How does a protein grip a surface that is acidic on one side, basic on the other and greasy in between? This site on a bacterial HicB family antitoxin, from a type II toxin-antitoxin system, poses that problem: a helix bearing carboxylates lies beside a lysine-rich loop and strand, with leucines scattered among them.

The target sequence is: MILDIIVKKTDDGFTAEIPSLKGCESWAHDEETVLDKILEIASFYLKIDTLKKLKLDKARVSKNKSVYKLVVEKEFL

We start from a 114-residue nanobody with no reliably modelled binding position: QVQLVESGGGLVQAEGSLRLSCLVSGDTSGAKSIGWYRQAPGKQREFVARITKIEVEIYADSVRGRFTISKDNSKKTLYLQMGSLQPEDTAVYYCRLRMDGIYWGQGTQVTVSS

In silico complex, binder last:
């Protein structure tokens, strides 16, 4: 399963969301922090055991928007 | 006081492999993520890979599939296994810890010859 993480630069920070997970969104002052926060929120939505690692690929980058692919393996579900 | 010491850099031929190590000392109970950055001559320091506190591995596109980040908490050591190395991977590689602040190691040189 592959989920999109949308990170957008704003005037005073960064927002992150996972459109396929309703209400899964966050904000932070920097991109690294907002990404780490949204991943933590997503782990609660997906009920993922931290003993099995998730993988994240940065796929698309534009001026104010980055798209990451969160790879969730079948065995984590 | 937190300290990071990288090792394992060196000269390697293209398509070769190296494993970098980062020994972490001090109190890291507040750690949020740990990872690798690199800086090639004349370029800005760029992200390579990191592990978050929930153990998600994050990679730059340029190294995805060739590099693997891992850690051994019992040895307080972060690793970067680098495979299929290319001359473009030539850089100083830095270990980076994010807690209440940012901590950097001194770096280890990786040189990939053609």
């Amino acid at each position: 399963m592959i989920l999109d993480i949308i990170v957008k630069k704003t005037d005073d920070g960064f927002t992150a969301e996972i459109p396929s997970l309703k209400g899964c969104e966050s904000w932070a002052h920097d991109e690294e922090t907002v990404l780490d926060k949204i991943l933590e929120i997503a782990s609660f939505y997906l009920k993922i055991d931290t003993l099995k690692k998730l993988k994240l690929d940065k796929a698309r980058v534009s001026k104010n928007k980055s798209v990451y692919k969160l790879v969730v393996e079948k065995e984590f579900l | 006081q937190v300290q990071l010491v990288e090792s394992g850099g060196g000269l390697v031929q293209a398509e070769g492999s190296l494993r970098l190590s980062c020994l972490v000392s001090g109190d890291t109970s507040g750690a949020k993520s740990i990872g690798w950055y690199r800086q090639a001559p004349g370029k800005q320091r760029e992200f390579v890979a990191r592990i978050t506190k929930i153990e998600v591995e994050i990679y730059a596109d340029s190294v995805r599939g060739r590099f693997t980040i891992s850690k051994d908490n019992s040895k307080k050591t972060l690793y970067l296994q680098m495979g299929s190395l290319q001359p473009e991977d030539t850089a100083v590689y830095y270990c980076r810890l994010r807690m209440d602040g940012i901590y950097w190691g001194q770096g280890t040189q990786v040189t990939v010859s053609s």

Residues are numbered sequentially along each chain, with no antibody numbering scheme. All structures here are predictions, and every verdict on binding is computed from them, not measured. Each candidate is compared with the template, the best design so far.

## Removing a charge in CDR3

What happens when R96Q replaces a CDR3 arginine with a neutral amide? The candidate is expected to be a weaker binder. Neither it nor the template settles convincingly on the target, so we cannot trace the loss to any contact. R96 stays.

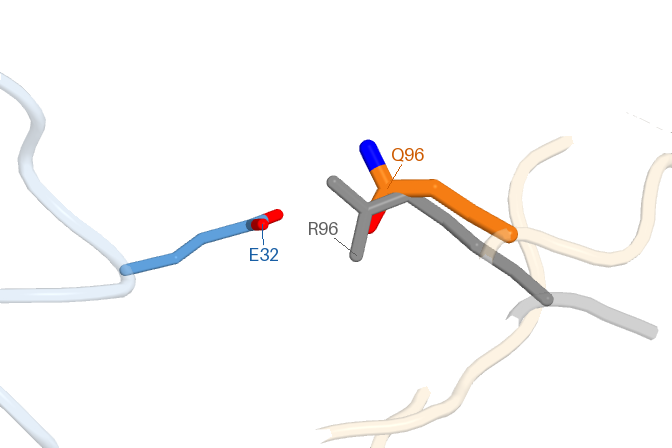
R96Q beside target E32, with the old side chain in gray, the new one in orange and target residues in blue. Each close-up shows one of several predicted models, with close polar atoms joined by dashes; the text counts only contacts that most of the models share.

## Two aliphatic residues in CDR2

Does CDR2 benefit from I54D+V56I, which adds an acid and enlarges a hydrophobic side chain? The pair is expected to hurt. The models still offer no trustworthy interface, and we cannot tell which substitution is responsible. Neither is kept.

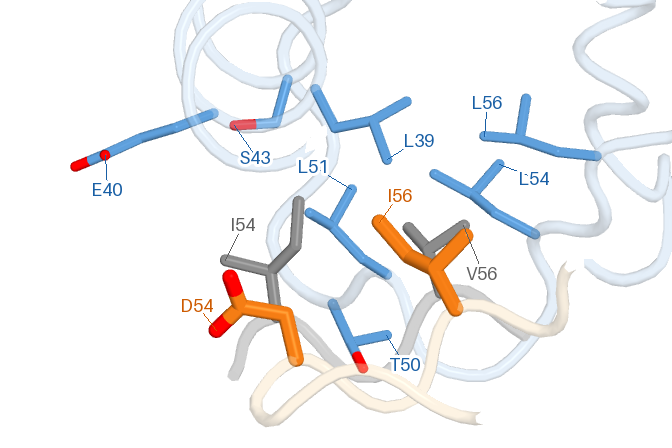
I54D+V56I among target residues including L39, E40, L51 and L54.

## Amides in two loops

What about S33N+Y59Q, placing an amide in both CDR1 and CDR2? This candidate is expected to be a stronger binder, and it becomes the template. A credible complex now appears, in which binder N33 hydrogen bonds to target E32 and D36, while binder Q59 grazes target L56 and D57. Asparagine reaches farther than serine and can donate hydrogen bonds to carboxylates, which may suit the acidic helix. Since the substitutions arrive together, neither can claim the gain alone.

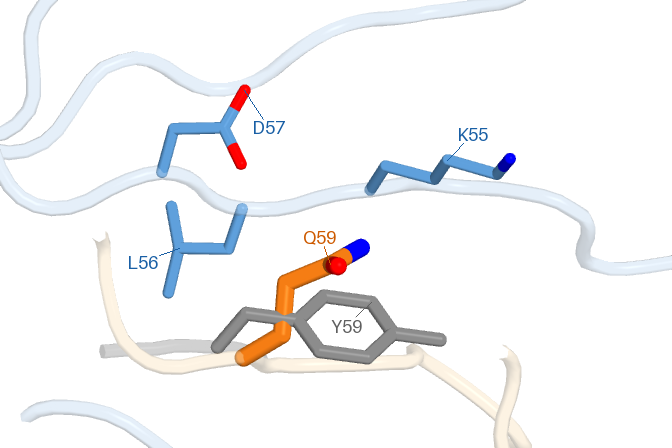
Y59Q near target K55, L56 and D57.

## Histidine at 50

Can histidine stand in for a CDR2 arginine, as in R50H? The substitution is expected to hurt badly. Binder R50 rests against target E32 and forms a salt bridge with target D36, whereas the histidine version has no dependable placement. Histidine is shorter and mostly neutral, so it probably offers these acids too little reach and charge.

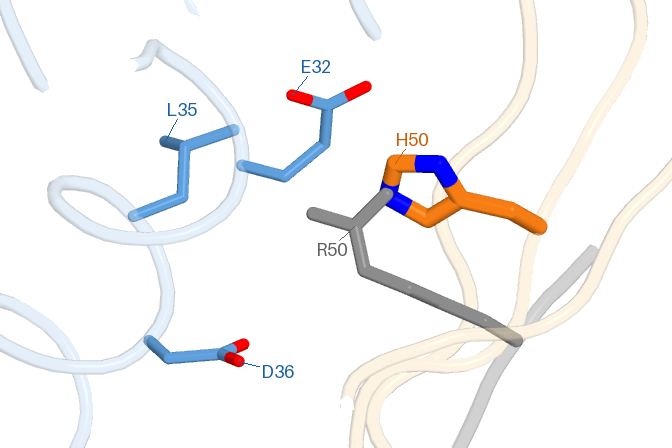
R50H with target E32, L35 and D36.

## An acid and a glycine

How does CDR2 respond to T52D+I58G? We expect a much weaker binder. In the template, binder T52 lies against target D36 and binder I58 against target L39 and L56; afterwards, the model cannot place the nanobody with confidence. Aspartate would set like charges together, and glycine would remove a hydrophobic contact while loosening the backbone. Either could account for the result.

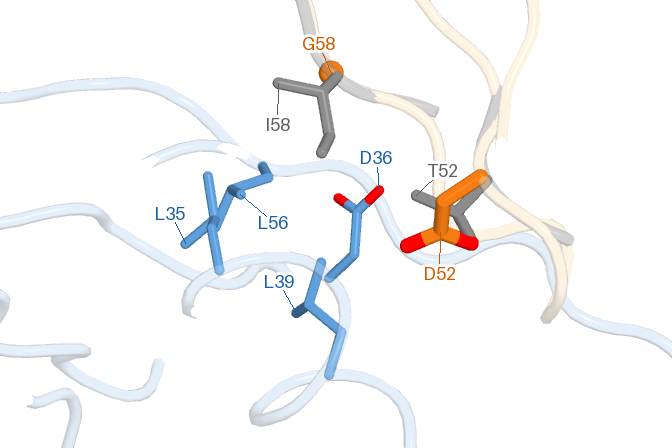
T52D+I58G overlaid on the template's pose, with target L35, D36, L39 and L56.

## A shorter acid at 55

Does the length of a CDR2 acid matter, as E55D asks? Predicted binding is essentially unchanged. Binder E55 only brushes target K52, while D55 sits more closely against it, and binder I54 picks up target L51. Both acids offer the lysine a negative charge, which may explain the tie. The template keeps E55.

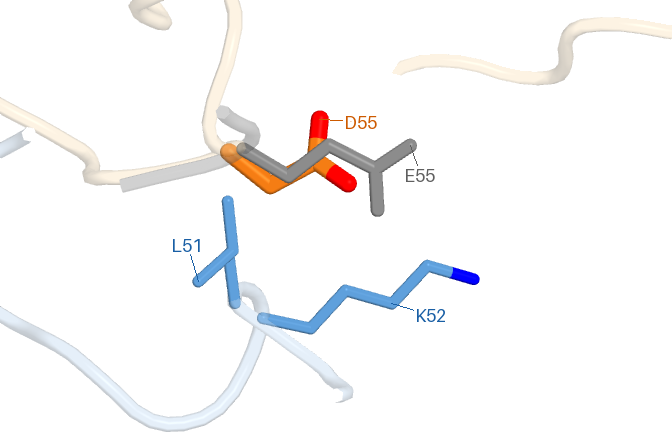
E55D next to target L51 and K52.

## Isoleucine at 50

Would a hydrocarbon serve in place of the CDR2 arginine, through R50I? A far weaker binder is expected. The arginine's contact with target E32 and its salt bridge to target D36 give way to an uncertain complex. Isoleucine cannot pair with a carboxylate, so this result, like the histidine one, suggests a need for a long, positive side chain.

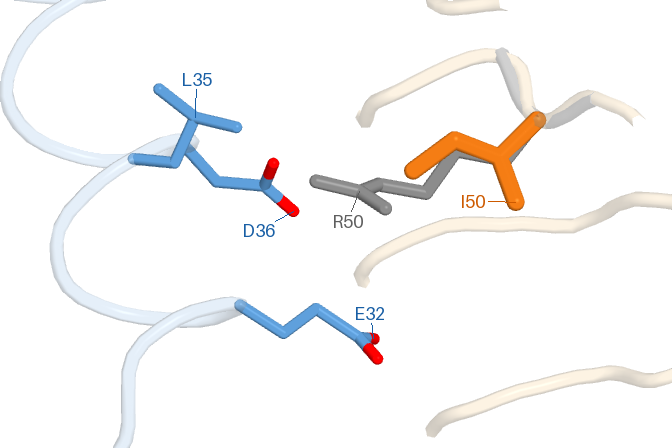
R50I superimposed on the template's pose, with target E32, L35 and D36.

## Threonine at 54

What does I54T do, keeping a branched shape in CDR2 but making it smaller and polar? It is expected to help greatly, and it enters the template. Binder I54 leans on target L39 and E40, whereas T54 lies against target L51.

The effects spread. Binder F47, in the framework, now meets target K58, binder E57 meets target K55, and binder I58 meets target Y68. Meanwhile, target D36 loses its hydrogen bond from binder N33, its salt bridge with binder R50 and its close contact with binder T52. The smaller residue seems to let the nanobody settle toward the target's loop and strand, a shift apparently worth those losses.

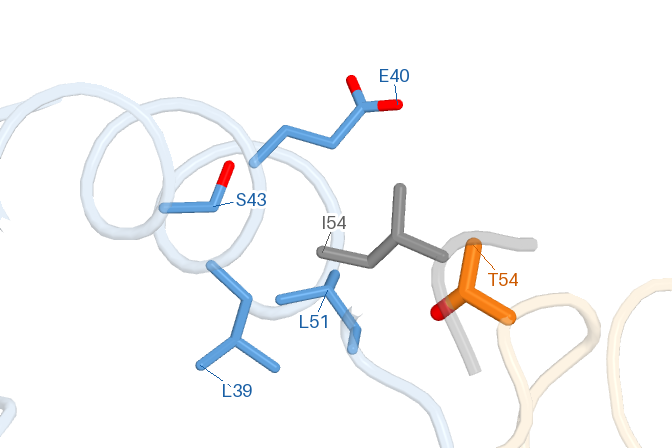
I54T with target L39, E40, S43 and L51.

## Positions 50 and 54 together

On this template, how does R50H+T54D fare? The combination is expected to hurt severely. Binder D54 retains the contact with target L51 and adds a backbone hydrogen bond to target K52, but H50 scarcely reaches target E32, against which R50 rested. Histidine was already costly on the earlier template and is a plausible cause here, though the aspartate's share remains unknown. Both are discarded.

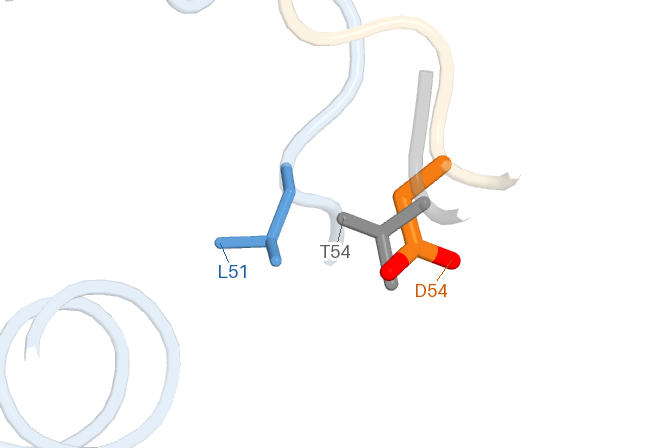
T54D beside target L51.

## Amide to acid at 59

Q59E barely alters the shape of a CDR2 side chain, so what does its charge do? The candidate is expected to be a much weaker binder. By now, binder Q59 makes backbone hydrogen bonds with target L56 and K58 and also hydrogen bonds to target D57. With glutamate, no reliable complex emerges. The likely reason is that a hydrogen bond donor has become a negative charge facing an aspartate.

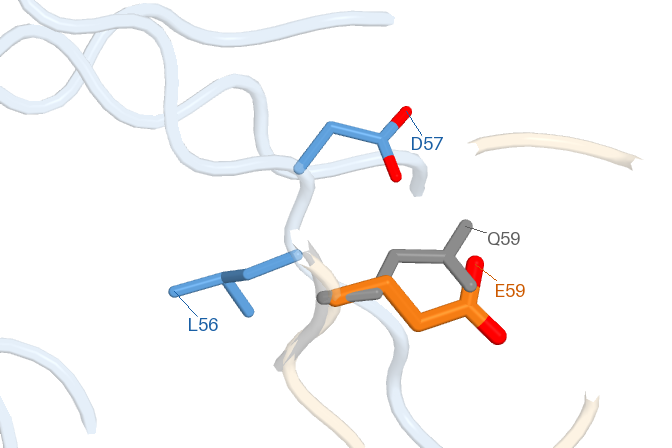
Q59E laid over the template's pose, with target L56 and D57.

## Methionine in CDR3

Is a long, flexible side chain enough at 98, as R98M supplies? This substitution is expected to hurt considerably. Binder R98 forms salt bridges with target D30 and E32 and also lies along E32; the methionine version has no secure position. Methionine keeps much of the length but none of the charge, which points to the ion pairs as what matters.

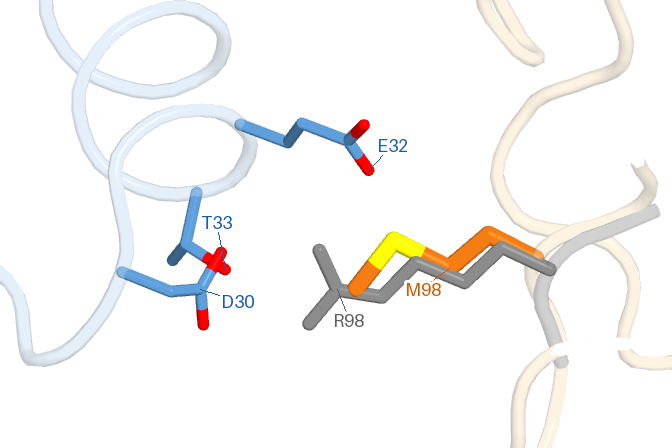
R98M facing target D30, E32 and T33.

## An aromatic ring at 57

What if E57F puts a phenyl ring in CDR2, near the target's lysines? We expect a stronger binder, and F57 joins the template. The backbone hydrogen bonds to target L54 and L56 persist, while the side chain moves from target K55 to target K53. A lysine carries a hydrocarbon stalk beneath its charge, and a flat ring may cover that stalk better than glutamate can.

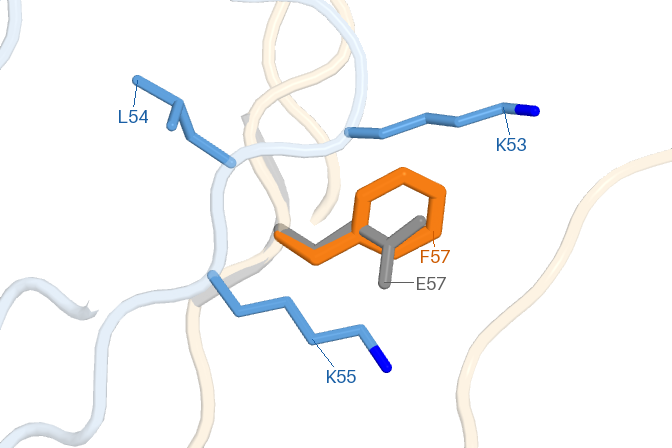
E57F with target K53, L54 and K55.

## An aromatic ring at 55

Does a ring two positions earlier, from E55W, behave similarly? It is expected to hurt sharply. In the current template, binder E55 lies against target K52, forms a salt bridge with it and makes a backbone hydrogen bond to target K53. W55 keeps only the backbone bond, and binder T54 loses target L51. Tryptophan removes the charge pairing, and its bulk probably disturbs its neighbor as well.

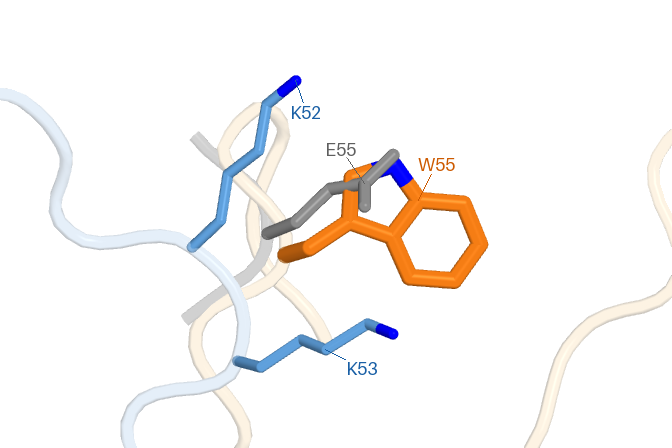
E55W beside target K52 and K53.

## Leucine at 52

Is there room in CDR2 for the larger, nonpolar side chain of T52L? This candidate is expected to be a far weaker binder. Binder T52 makes only glancing contact with target D36, yet leucine leaves the whole complex uncertain. So small a contact hardly explains the loss; leucine may crowd the helix or change the shape of CDR2.

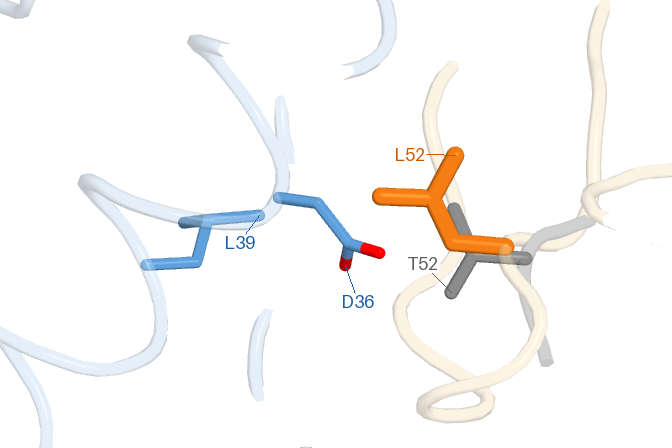
T52L near target D36 and L39.

## Glutamine at 57

Could a neutral, polar side chain replace the phenyl ring, as in F57Q? The change is expected to hurt a great deal. Binder Q57 preserves the backbone bonds to target L54 and L56 but, like the earlier glutamate, rests on target K55 instead of K53. Binder E55 also loses its backbone bond to target K53. The advantage of phenylalanine therefore seems to come from the ring itself, beyond simply removing a charge.

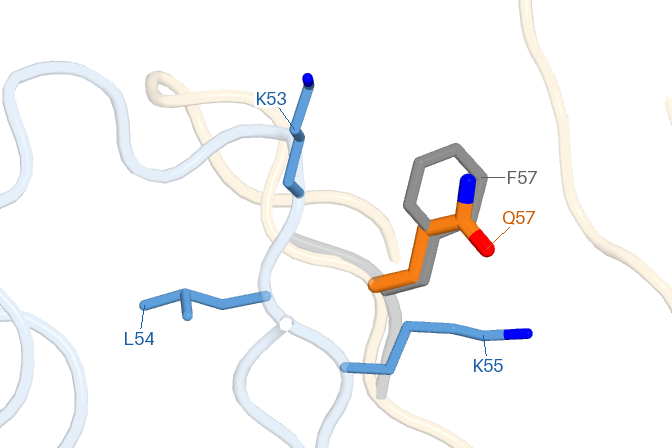
F57Q with target K53, L54 and K55.

## Lysine in CDR3

Are two positive residues interchangeable, as R96K tests? A much weaker binder is expected. Binder R96 forms a salt bridge with target E32, and so does K96, while binder R50 gains one to the same glutamate. These contacts do not explain the drop. Arginine's broad, flat tip may provide a geometry that lysine cannot reproduce.

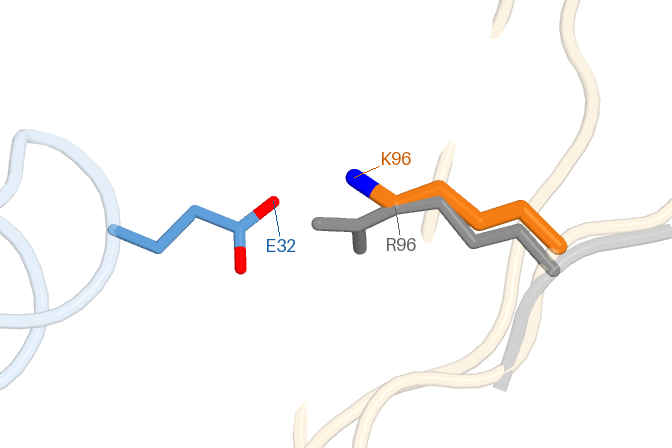
R96K facing target E32.

## Phenylalanine at 58

How does a larger hydrophobic residue in CDR2, from I58F, suit the target's leucines? It is expected to hurt substantially. Binder I58 nestles against target L56 and Y68. F58 touches both and adds target L35 and L39, but binder F47 loses target K58. Perhaps the ring wedges the partners apart: touching more residues need not mean fitting better.

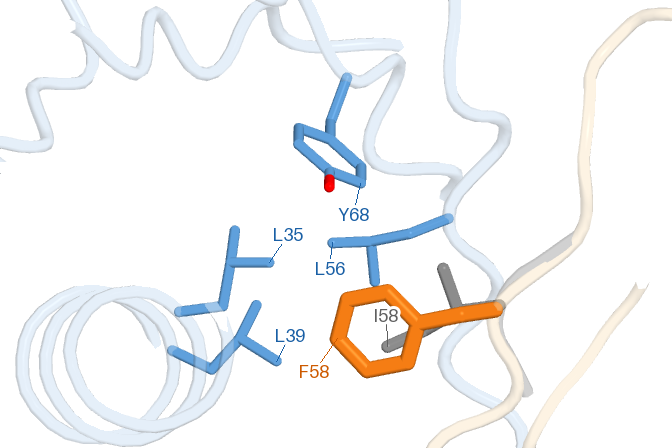
I58F among target L35, L39, L56 and Y68.

## Changes in CDR2 and CDR3

What follows from T54I+R98D, which restores an isoleucine and reverses a charge? The candidate is expected to be a far weaker binder. The template has binder T54 against target L51 and binder R98 paired with target D30 and E32, whereas this candidate cannot be placed reliably. Earlier single substitutions favor both threonine and arginine, and aspartate should repel those acids, so both changes probably contribute.

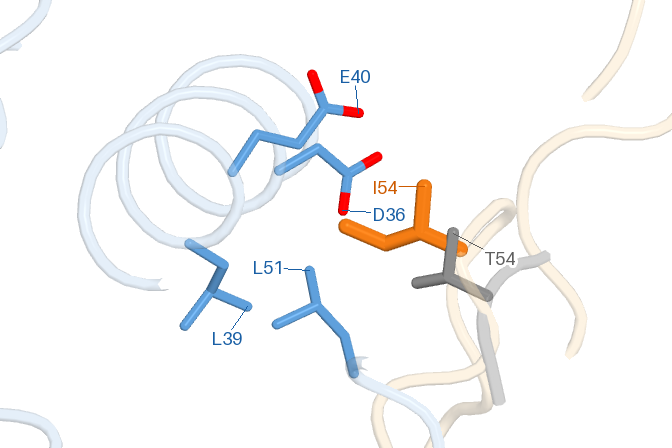
T54I with target D36, L39, E40 and L51.

## Positions 55 and 57 together

Can the ring move along CDR2, through E55Y+F57V? The pair is expected to hurt heavily. Binder Y55 still touches target K52 but lacks the salt bridge and the backbone bond to target K53. Binder V57 loses the contact with target K53 and the backbone bond to target L54, keeping only the bond to L56. The pairing along the target's backbone appears to fray, though we cannot divide the blame.

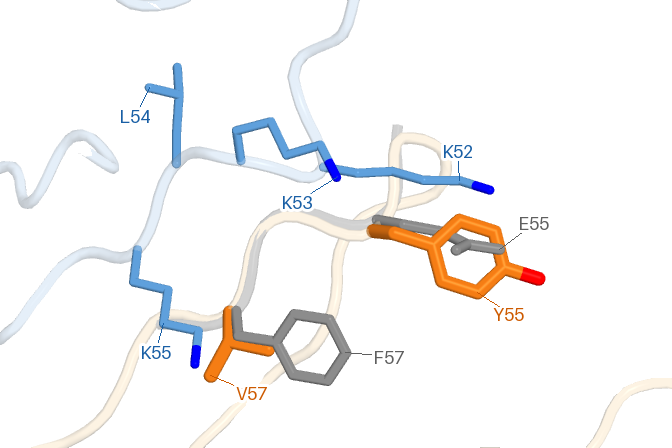
E55Y+F57V beside target K52, K53, L54 and K55.

## What this target asks for

The best design carries S33N+I54T+E57F+Y59Q. It has a confidently modelled interface and is expected to be a much stronger binder than the starting nanobody.

Its sequence is: QVQLVESGGGLVQAEGSLRLSCLVSGDTSGAKNIGWYRQAPGKQREFVARITKTEVFIQADSVRGRFTISKDNSKKTLYLQMGSLQPEDTAVYYCRLRMDGIYWGQGTQVTVSS

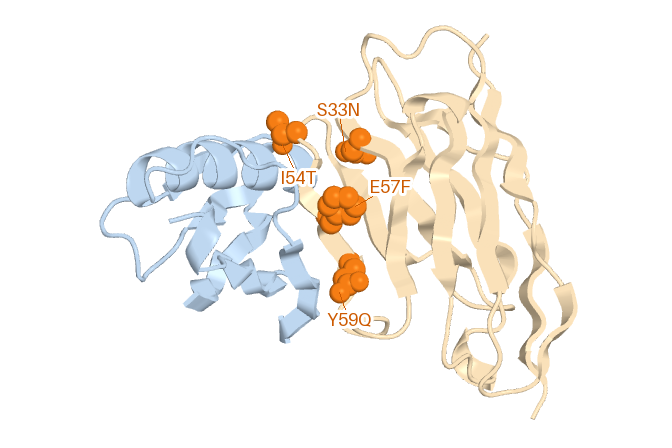
The final complex, with the target in pale blue, the binder in pale orange and side chains that differ from the start as orange spheres.

So what do the predictions favor? At the acidic patch, they favor arginines at binder positions 50, 96 and 98, all meeting target E32, with R98 also reaching target D30. Binder N33 adds a hydrogen bond to E32.

Along the target's loop and strand, they favor a CDR2 that pairs backbone to backbone through positions 55, 57 and 59. Its side chains suit their partners: a small threonine at 54 for target L51, an acid at 55 for target K52, phenylalanine at 57 for target K53 and neutral glutamine at 59 for target D57. Compact hydrophobic residues, V56 and I58, cover the target's leucines, with I58 also meeting target Y68. The framework extends the interface, with binder F47 and D61 at target K58 and binder R64 forming a salt bridge with target D57.

The predictions argue against replacing the arginines at 50, 96 and 98, even with lysine at 96, against an acid at 59, and against extra bulk at 52, 54, 55 or 58. They favor matching charge and size to each small patch while preserving the backbone pairing.